# Side-chain choices in a minibinder against a DUF995 protein

Target, a DUF995 domain-containing protein from Leisingera: MKSSHLAVLVTILSAAFSTTQATADPKPQNAAVPAAQELANLYGGKTQIWKKCQGGVYYGPRWEAQGYCAQHPNSVGVGKWHIDGRGRVCQKMTWYHSKDGALIAKEGEEECISHLQAADGIVWRSWPKDREWWKATNSVSLEKGFKFKSKIRRLRKKLKV

Starting minibinder, 70 residues: SEEEEIAEEDDALAWEKSMKLHEEFLEGGLQEKKTSYINAKGKRISLRARYEGDDIFMEYKEGDPDDEDD

This is the structural model for those sequences.
Amino acid sequence: MKSSHLAVLVTILSAAFSTTQATADPKPQNAAVPAAQELANLYGGKTQIWKKCQGGVYYGPRWEAQGYCAQHPNSVGVGKWHIDGRGRVCQKMTWYHSKDGALIAKEGEEECISHLQAADGIVWRSWPKDREWWKATNSVSLEKGFKFKSKIRRLRKKLKV
Amino acid sequence: SEEEEIAEEDDALAWEKSMKLHEEFLEGGLQEKKTSYINAKGKRISLRARYEGDDIFMEYKEGDPDDEDD
Repeated sequence: MKSSHLAVLVTILSAAFSTTQATADPKPQNAAVPAAQELANLYGGKTQIWKKCQGGVYYGPRWEAQGYCAQHPNSVGVGKWHIDGRGRVCQKMTWYHSKDGALIAKEGEEECISHLQAADGIVWRSWPKDREWWKATNSVSLEKGFKFKSKIRRLRKKLKV
Repeated sequence: SEEEEIAEEDDALAWEKSMKLHEEFLEGGLQEKKTSYINAKGKRISLRARYEGDDIFMEYKEGDPDDEDD
């Protein structure tokens, strides 16, 4: 009269979530490449701050990029910036200093920052070589105005560049 | 100082002309667009927008728009 209970242990399958958590945010969903004019407006007349070197790069109205880094206080960056049709802002800098009375020029590689704009209007940026996406906050990394202007102008005049 | 005021006026004018050309270039769908203006120091400035592949380049120089090298 009594059925033997075959105790089948229900194996609790813990779904092993493959941890795809990178150290940075994933590429934003439902995002689009910003229009080239919007990128020009975002960068033009602003300085990208580099906190670690206590310096930055100014994106000027003549499409000239001018840079300073306090870790190398006798050096100045001069280059150009442009926008491509694929949501990138690109720059190529040459860094100048004087050594033993001679001008030394160190030409940098072109660096392009990629951009996507999410549906909520937030812009995301991805730096070369990192392939990671970061929310851009205009007030944190792109400051309005020509920061380091006096230092850059003085160095450029001294070095004649 | 007067020199700083002229430089600020020159920067503001350069920005105005550059951004106007950039916008008109994008709207027109052309491979190249040129313009010129007289800057705050009385010099003729030539501006040029162009595609190189998908890249958009803006060029700024003193001189006539038709002079390729200066």

The binder's first helix lies along target Pro61, Arg62 and Trp63 and reaches the helix bearing Ala36, Gln37 and Ala40. Its third strand pairs with the target backbone at Ile83, beside His82 and Asp84. Nothing here is measured: the structures and all effects on binding are a model's predictions.

Each candidate is built on, and compared with, the parent sequence, meaning the best design so far.

## Candidate 1

Q: What follows from making A14I and W15F together in the binder's first helix?

A: Predicted binding is greatly reduced, and the model cannot place the binder reliably. In the parent, Ala14 rests against target Arg62, and Trp15 against target Gly44, Gly60, Pro61 and Trp81. Isoleucine may crowd the site while phenylalanine underfills it, but this candidate cannot separate the two.

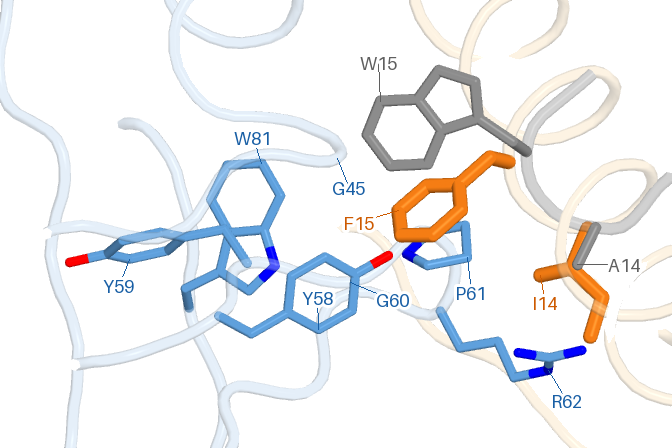
W15F and A14I laid onto the parent's pose near target Pro61, Arg62 and Trp81, with old side chains gray, new ones orange and target residues blue. The close-ups each come from a single predicted structure, whose polar contacts are dashed; only those that persist from model to model count as bonds in the text.

## Candidate 2

Q: How does A7E, early in the same helix, fare?

A: The predicted effect is positive. Binder Ala7 has no lasting contact, whereas Glu7 forms salt bridges with target Lys149 and Arg153. Its length and negative charge appear to suit this basic patch. Binder Ser18 also gains a hydrogen bond to target Trp63. A7E is carried forward.

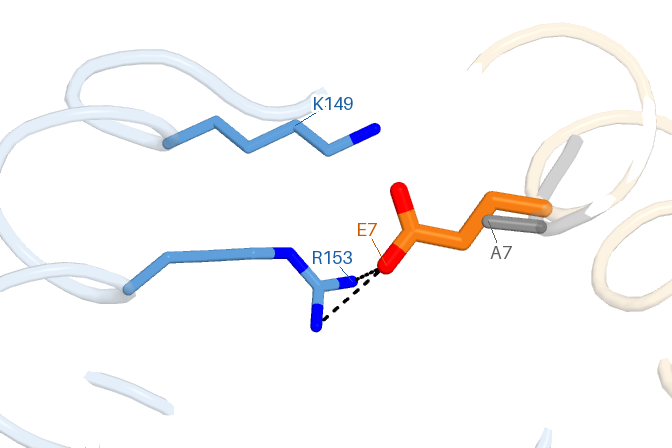
A7E beside target Lys149 and Arg153.

## Candidate 3

Q: What does the helix edit A14M do?

A: The calculation strongly disfavors it and finds no dependable bound arrangement. Binder Ala14 sits against target Arg62, probably in a space that accepts a methyl group but not methionine's long chain.

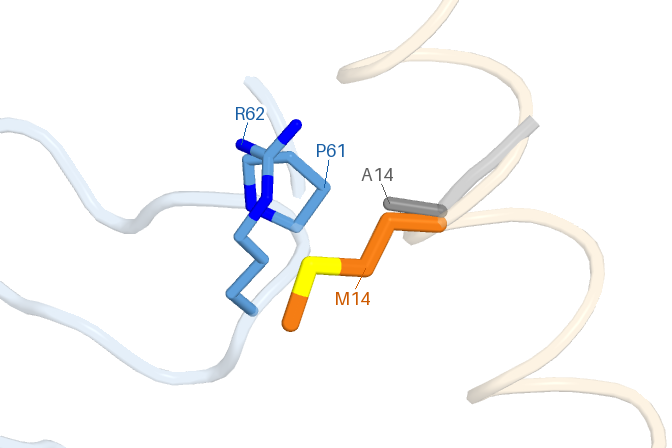
A14M laid onto the parent's pose near target Pro61 and Arg62.

## Candidate 4

Q: What happens with E23Q in the helix and F57I in the third strand?

A: Predicted binding is greatly improved. Binder Glu23 only grazes target Gln37, while neutral Gln23 lies against it and makes a backbone hydrogen bond. Ile57 keeps phenylalanine's contact with target His82, and its branched shape generally suits strands. Binder Ser18 gains a hydrogen bond to the target's Pro61 backbone, and Ile56 settles against target Ile83. Neither edit can be credited alone; both are kept.

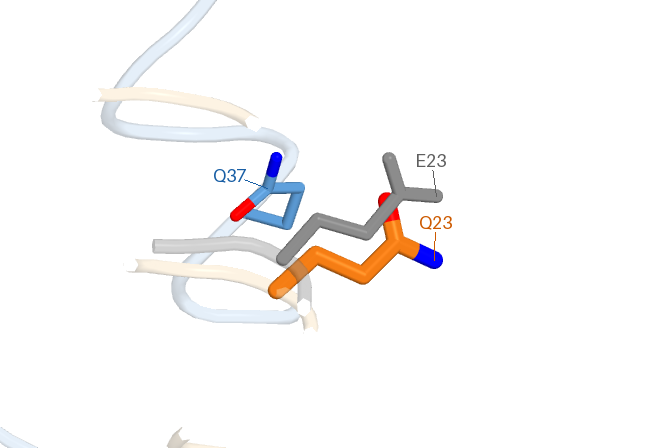
E23Q beside target Gln37.

## Candidate 5

Q: How do the strand edits I57N and Y60F compare with the parent sequence?

A: The predicted effect is negative. Small, polar Asn57 loses steady contact with target His82. Phe60 still touches target Arg62 but lacks the hydroxyl for tyrosine's hydrogen bond. Either loss could be responsible.

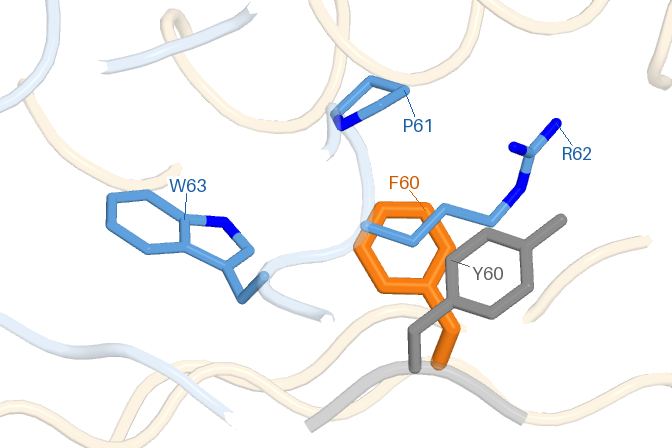
Y60F near target Pro61, Arg62 and Trp63.

## Candidate 6

Q: What is the effect of D55Y, at the start of that strand?

A: Predicted binding is reduced. Binder Asp55 hydrogen-bonds to target His82, close to the like charges of Asp84 and Glu110. Tyrosine touches all three and bonds to Glu110 instead. Its bulk may shift the binder, since Met19 and Ile56 lose packing against target Asn41 and Ile83, respectively.

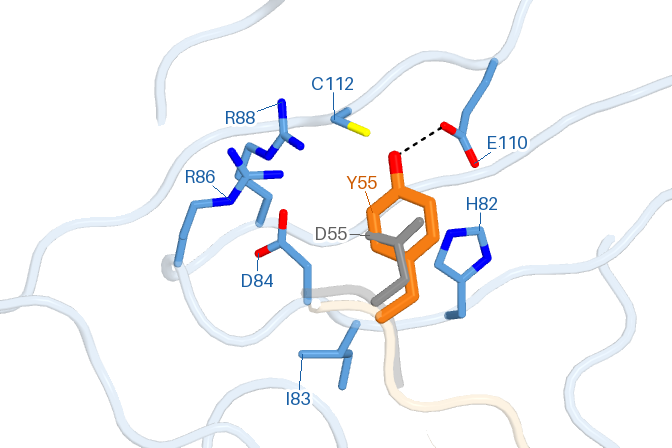
D55Y among target His82, Asp84 and Glu110.

## Candidate 7

Q: How does the model judge H22L in the helix?

A: The calculation favors it. Binder His22 touches target Ala36 and Trp63 and hydrogen-bonds to Gln37; nonpolar Leu22 simply leans on Gln37. Binder Trp15 gains a hydrogen bond to target Asn41, but binder Ser18, Met19 and Gln23 lose backbone hydrogen bonds, so the contacts do not readily explain the gain. H22L joins the parent sequence.

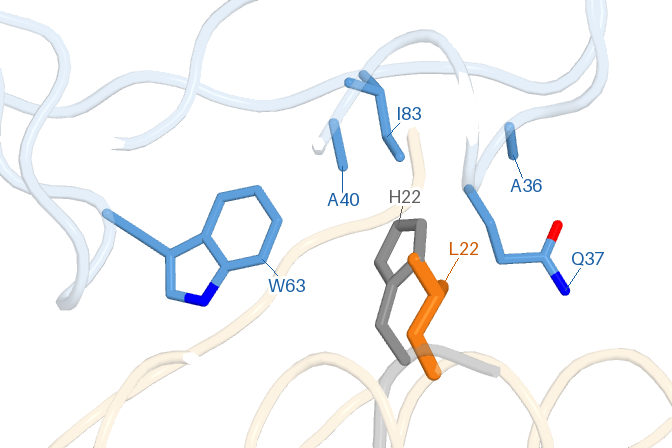
H22L near target Ala36, Gln37 and Trp63.

## Candidate 8

Q: What does A14I do on its own?

A: By the model, this candidate is far less likely to bind. Ile14 touches target Pro61 as well as Arg62, but binder Asp10 loses its salt bridge and backbone hydrogen bond to Arg62. The extra bulk seems to disturb the fit around that arginine, consistent with the methionine result.

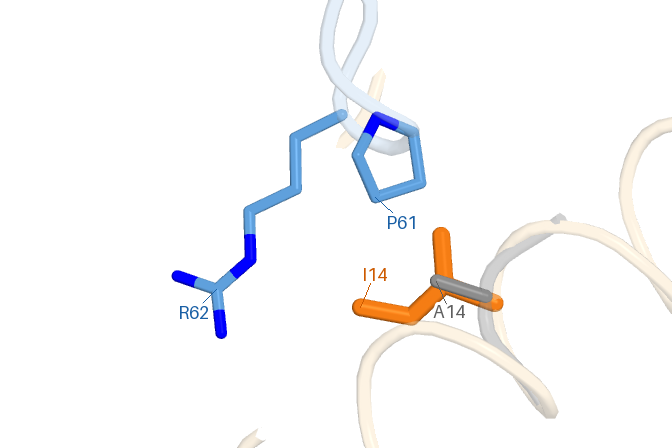
A14I beside target Pro61 and Arg62.

## Candidate 9

Q: What happens when D11N removes a charge from the helix?

A: Predicted binding is essentially unchanged. Asn11 still rests on target Pro61 and exchanges the salt bridge with target Arg62 for a hydrogen bond, so a neutral polar partner appears sufficient. The parent keeps Asp11.

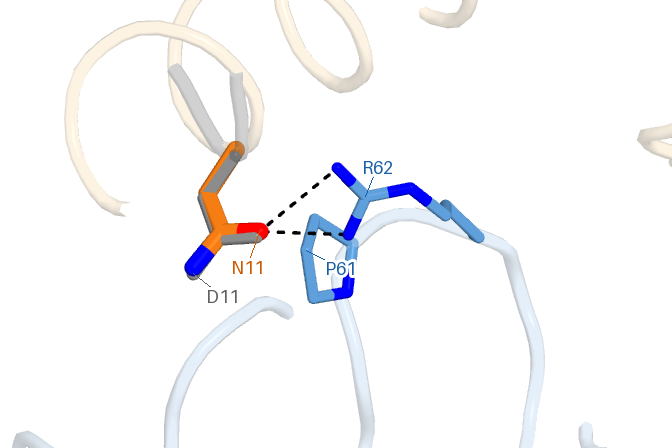
D11N beside target Pro61 and Arg62.

## Candidate 10

Q: How does the strand respond to I57W with Y60R?

A: The pair is disfavored by the calculation. Trp57 contacts target His82, as isoleucine does. Arg60 lies against target Arg62 like the tyrosine it replaces, but brings positive charges together. Repulsion is plausible, though tryptophan's bulk may contribute.

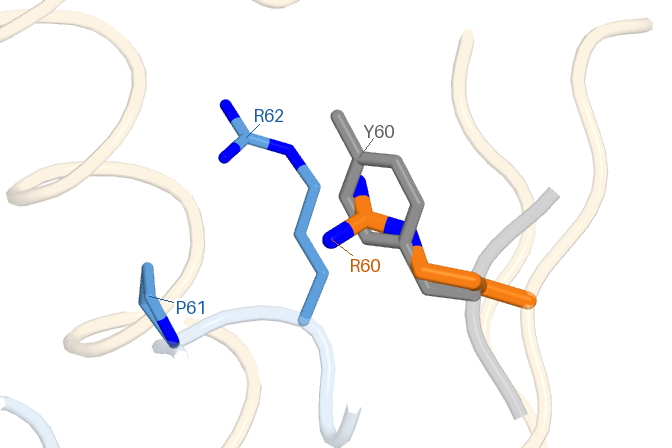
Y60R near target Pro61 and Arg62.

## Candidate 11

Q: What comes of D11E in the helix with M58F in the strand?

A: Predicted binding is reduced. Glu11 keeps the charge yet loses the salt bridge to target Arg62, and binder Asp10 and Ala14 also lose contacts with that arginine. Phe58, like methionine, meets target Trp63. Glutamate may be too long, although the rigid ring could also shift the fit.

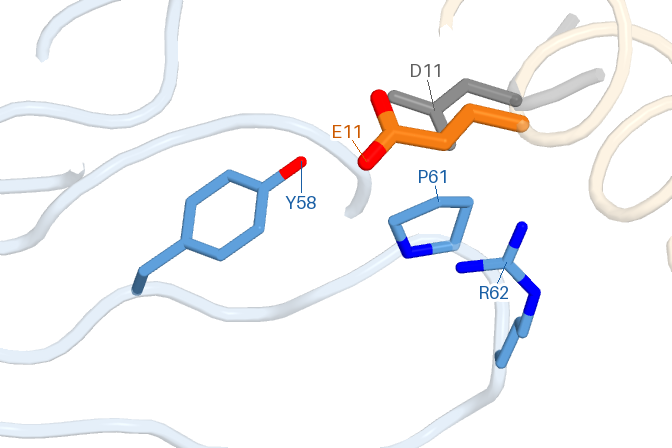
D11E near target Tyr58, Pro61 and Arg62.

## Candidate 12

Q: What about L22M in the helix with M58R in the strand?

A: The predicted effect is strongly negative, with no trustworthy complex to inspect. In the parent, Leu22 touches target Gln37 and Met58 touches target Trp63. Burying arginine's charge at a nonpolar contact may be costly, but the edits are not tested separately.

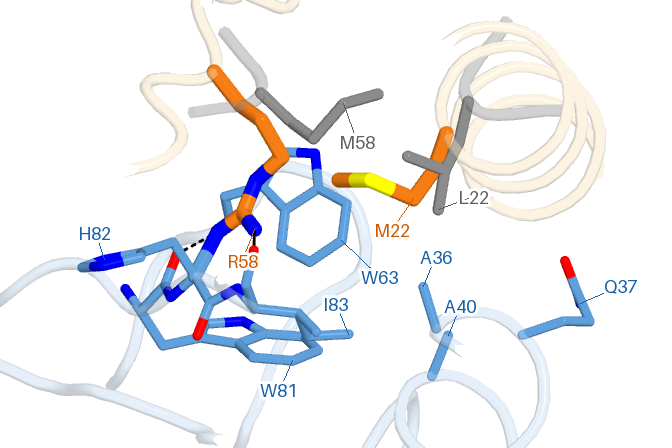
M58R and L22M near target Gln37, Trp63 and Ile83.

## Candidate 13

Q: How do D10N in the helix and I56M in the strand fare together?

A: Predicted binding is sharply reduced. Asn10 only brushes target Arg62, giving up aspartate's salt bridge and backbone hydrogen bond. Met56 preserves the backbone pairing with target Ile83 and also reaches target Ala36. This points toward the lost charge without clearing I56M.

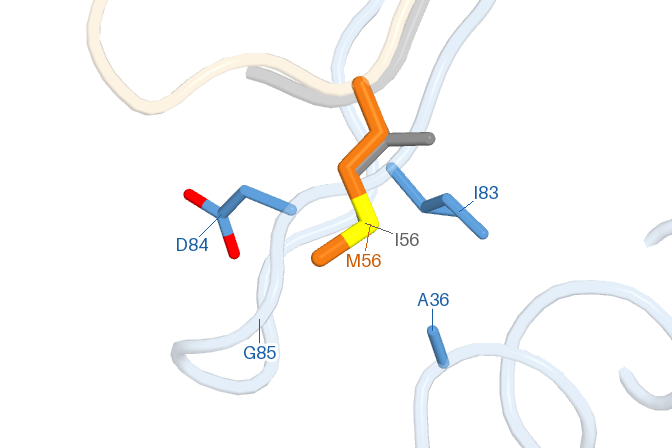
I56M near target Ala36, Ile83 and Asp84.

## Candidate 14

Q: What results from S18W in the helix plus I56H in the strand?

A: The model makes this candidate much less likely to bind. Trp18 loses serine's hydrogen bond to target Trp63 and bonds to the target's Pro61 backbone, while binder Asp10 and Ala14 come away from target Arg62. His56 touches target Gly85 but lacks isoleucine's backbone pairing with target Ile83. Either disruption could account for the drop.

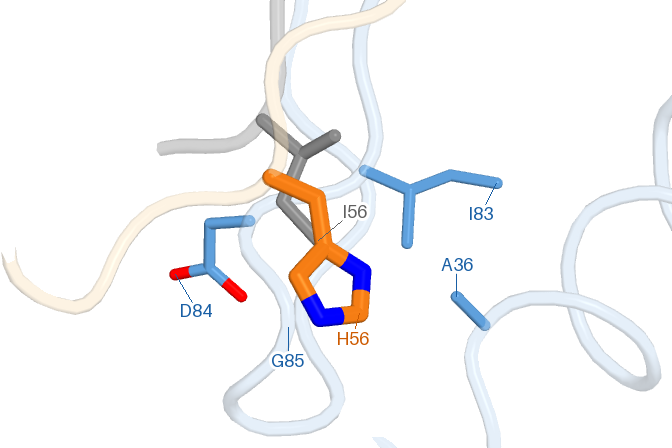
I56H near target Ile83, Asp84 and Gly85.

## Candidate 15

Q: What do L26V in the helix and D54S in a loop do?

A: The predicted effect is about neutral. Binder position 26 is peripheral with either side chain. Ser54 gives up the salt bridge to target Arg86 but gains a backbone hydrogen bond with target Gly85, perhaps an even trade. Neither edit is kept.

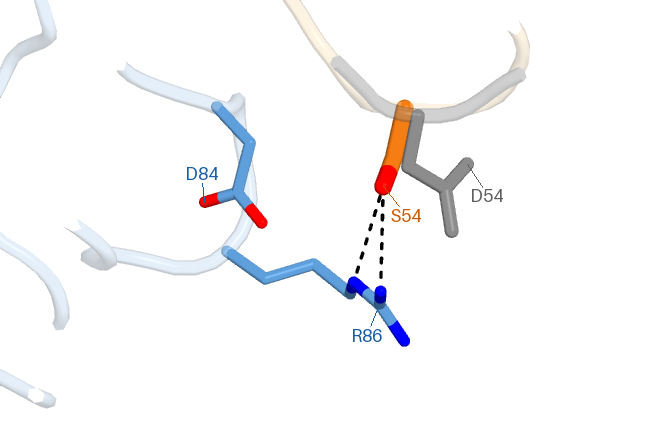
D54S near target Asp84 and Arg86.

## Candidate 16

Q: How does the strand edit D55S compare?

A: Predicted binding stays about the same. Serine keeps the hydrogen bond to target His82 while removing a negative charge near target Asp84 and Glu110, which suggests that repulsion there costs little. Asp55 remains.

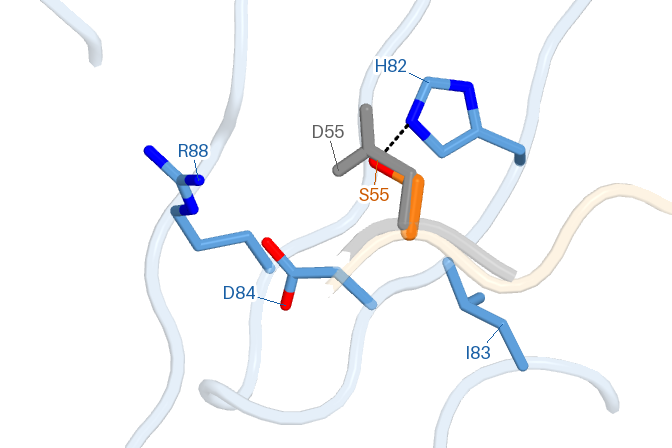
D55S near target His82 and Asp84.

## Candidate 17

Q: What does D10W do in the helix?

A: The calculation disfavors it. Trp10 scarcely reaches target Arg62 and cannot replace aspartate's salt bridge. Binder Ala14 loses its contact with that arginine too, so Asp10 probably helps hold it in position.

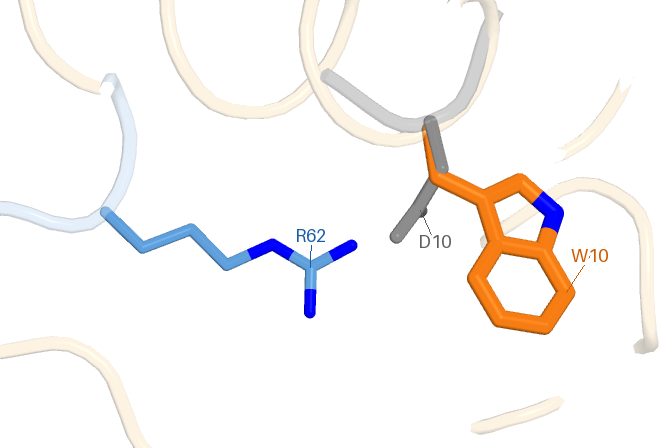
D10W beside target Arg62.

## Candidate 18

Q: What is the effect of D55H in the strand?

A: Predicted binding is effectively unchanged, and the edit is not adopted. Like aspartate and serine, histidine touches and hydrogen-bonds to target His82. Tyrosine lacks that bond, so it may matter more here than charge.

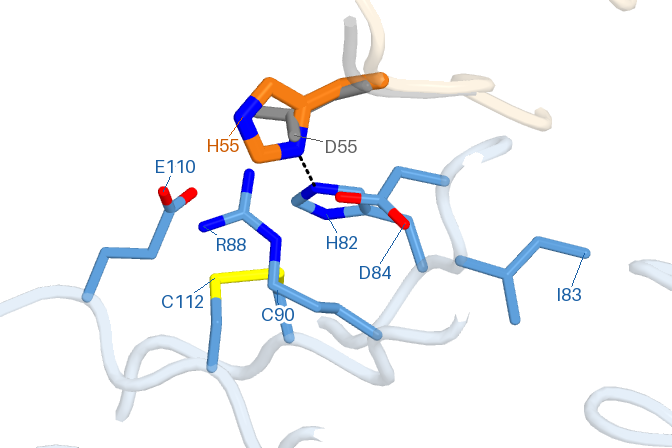
D55H near target His82, Asp84 and Glu110.

## What the predictions favor

The best design carries A7E, H22L, E23Q and F57I. Its interface is modelled with confidence, and its predicted binding is greatly improved over the start.

Final sequence: SEEEEIEEEDDALAWEKSMKLLQEFLEGGLQEKKTSYINAKGKRISLRARYEGDDIIMEYKEGDPDDEDD

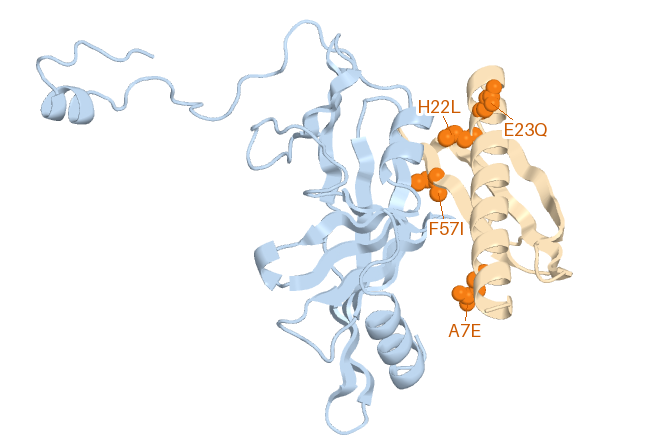
The whole final complex, with the target pale blue, the binder pale orange and side chains that differ from the start as orange spheres.

Around target Arg62, the predictions favor binder Asp10, a small Ala14 and a short polar residue, aspartate or asparagine, at position 11. Glu7 adds a charge match with target Lys149 and Arg153. Binder Trp15, Ser18 and Met58 surround target Trp63, Ile56 pairs with target Ile83, and Tyr60 lies against target Arg62, although these binder positions are edited only in combination.

The model also prefers binder Leu22, and Gln23 together with Ile57. Position 55 accepts modestly sized side chains that hydrogen-bond to target His82, and positions 26 and 54 appear tolerant.

The predictions argue against bulk at binder position 14, removing the acid at 10 and placing tyrosine at 55. Less certainly, they disfavor arginine at 58 or 60 and edits that break the strand pairing.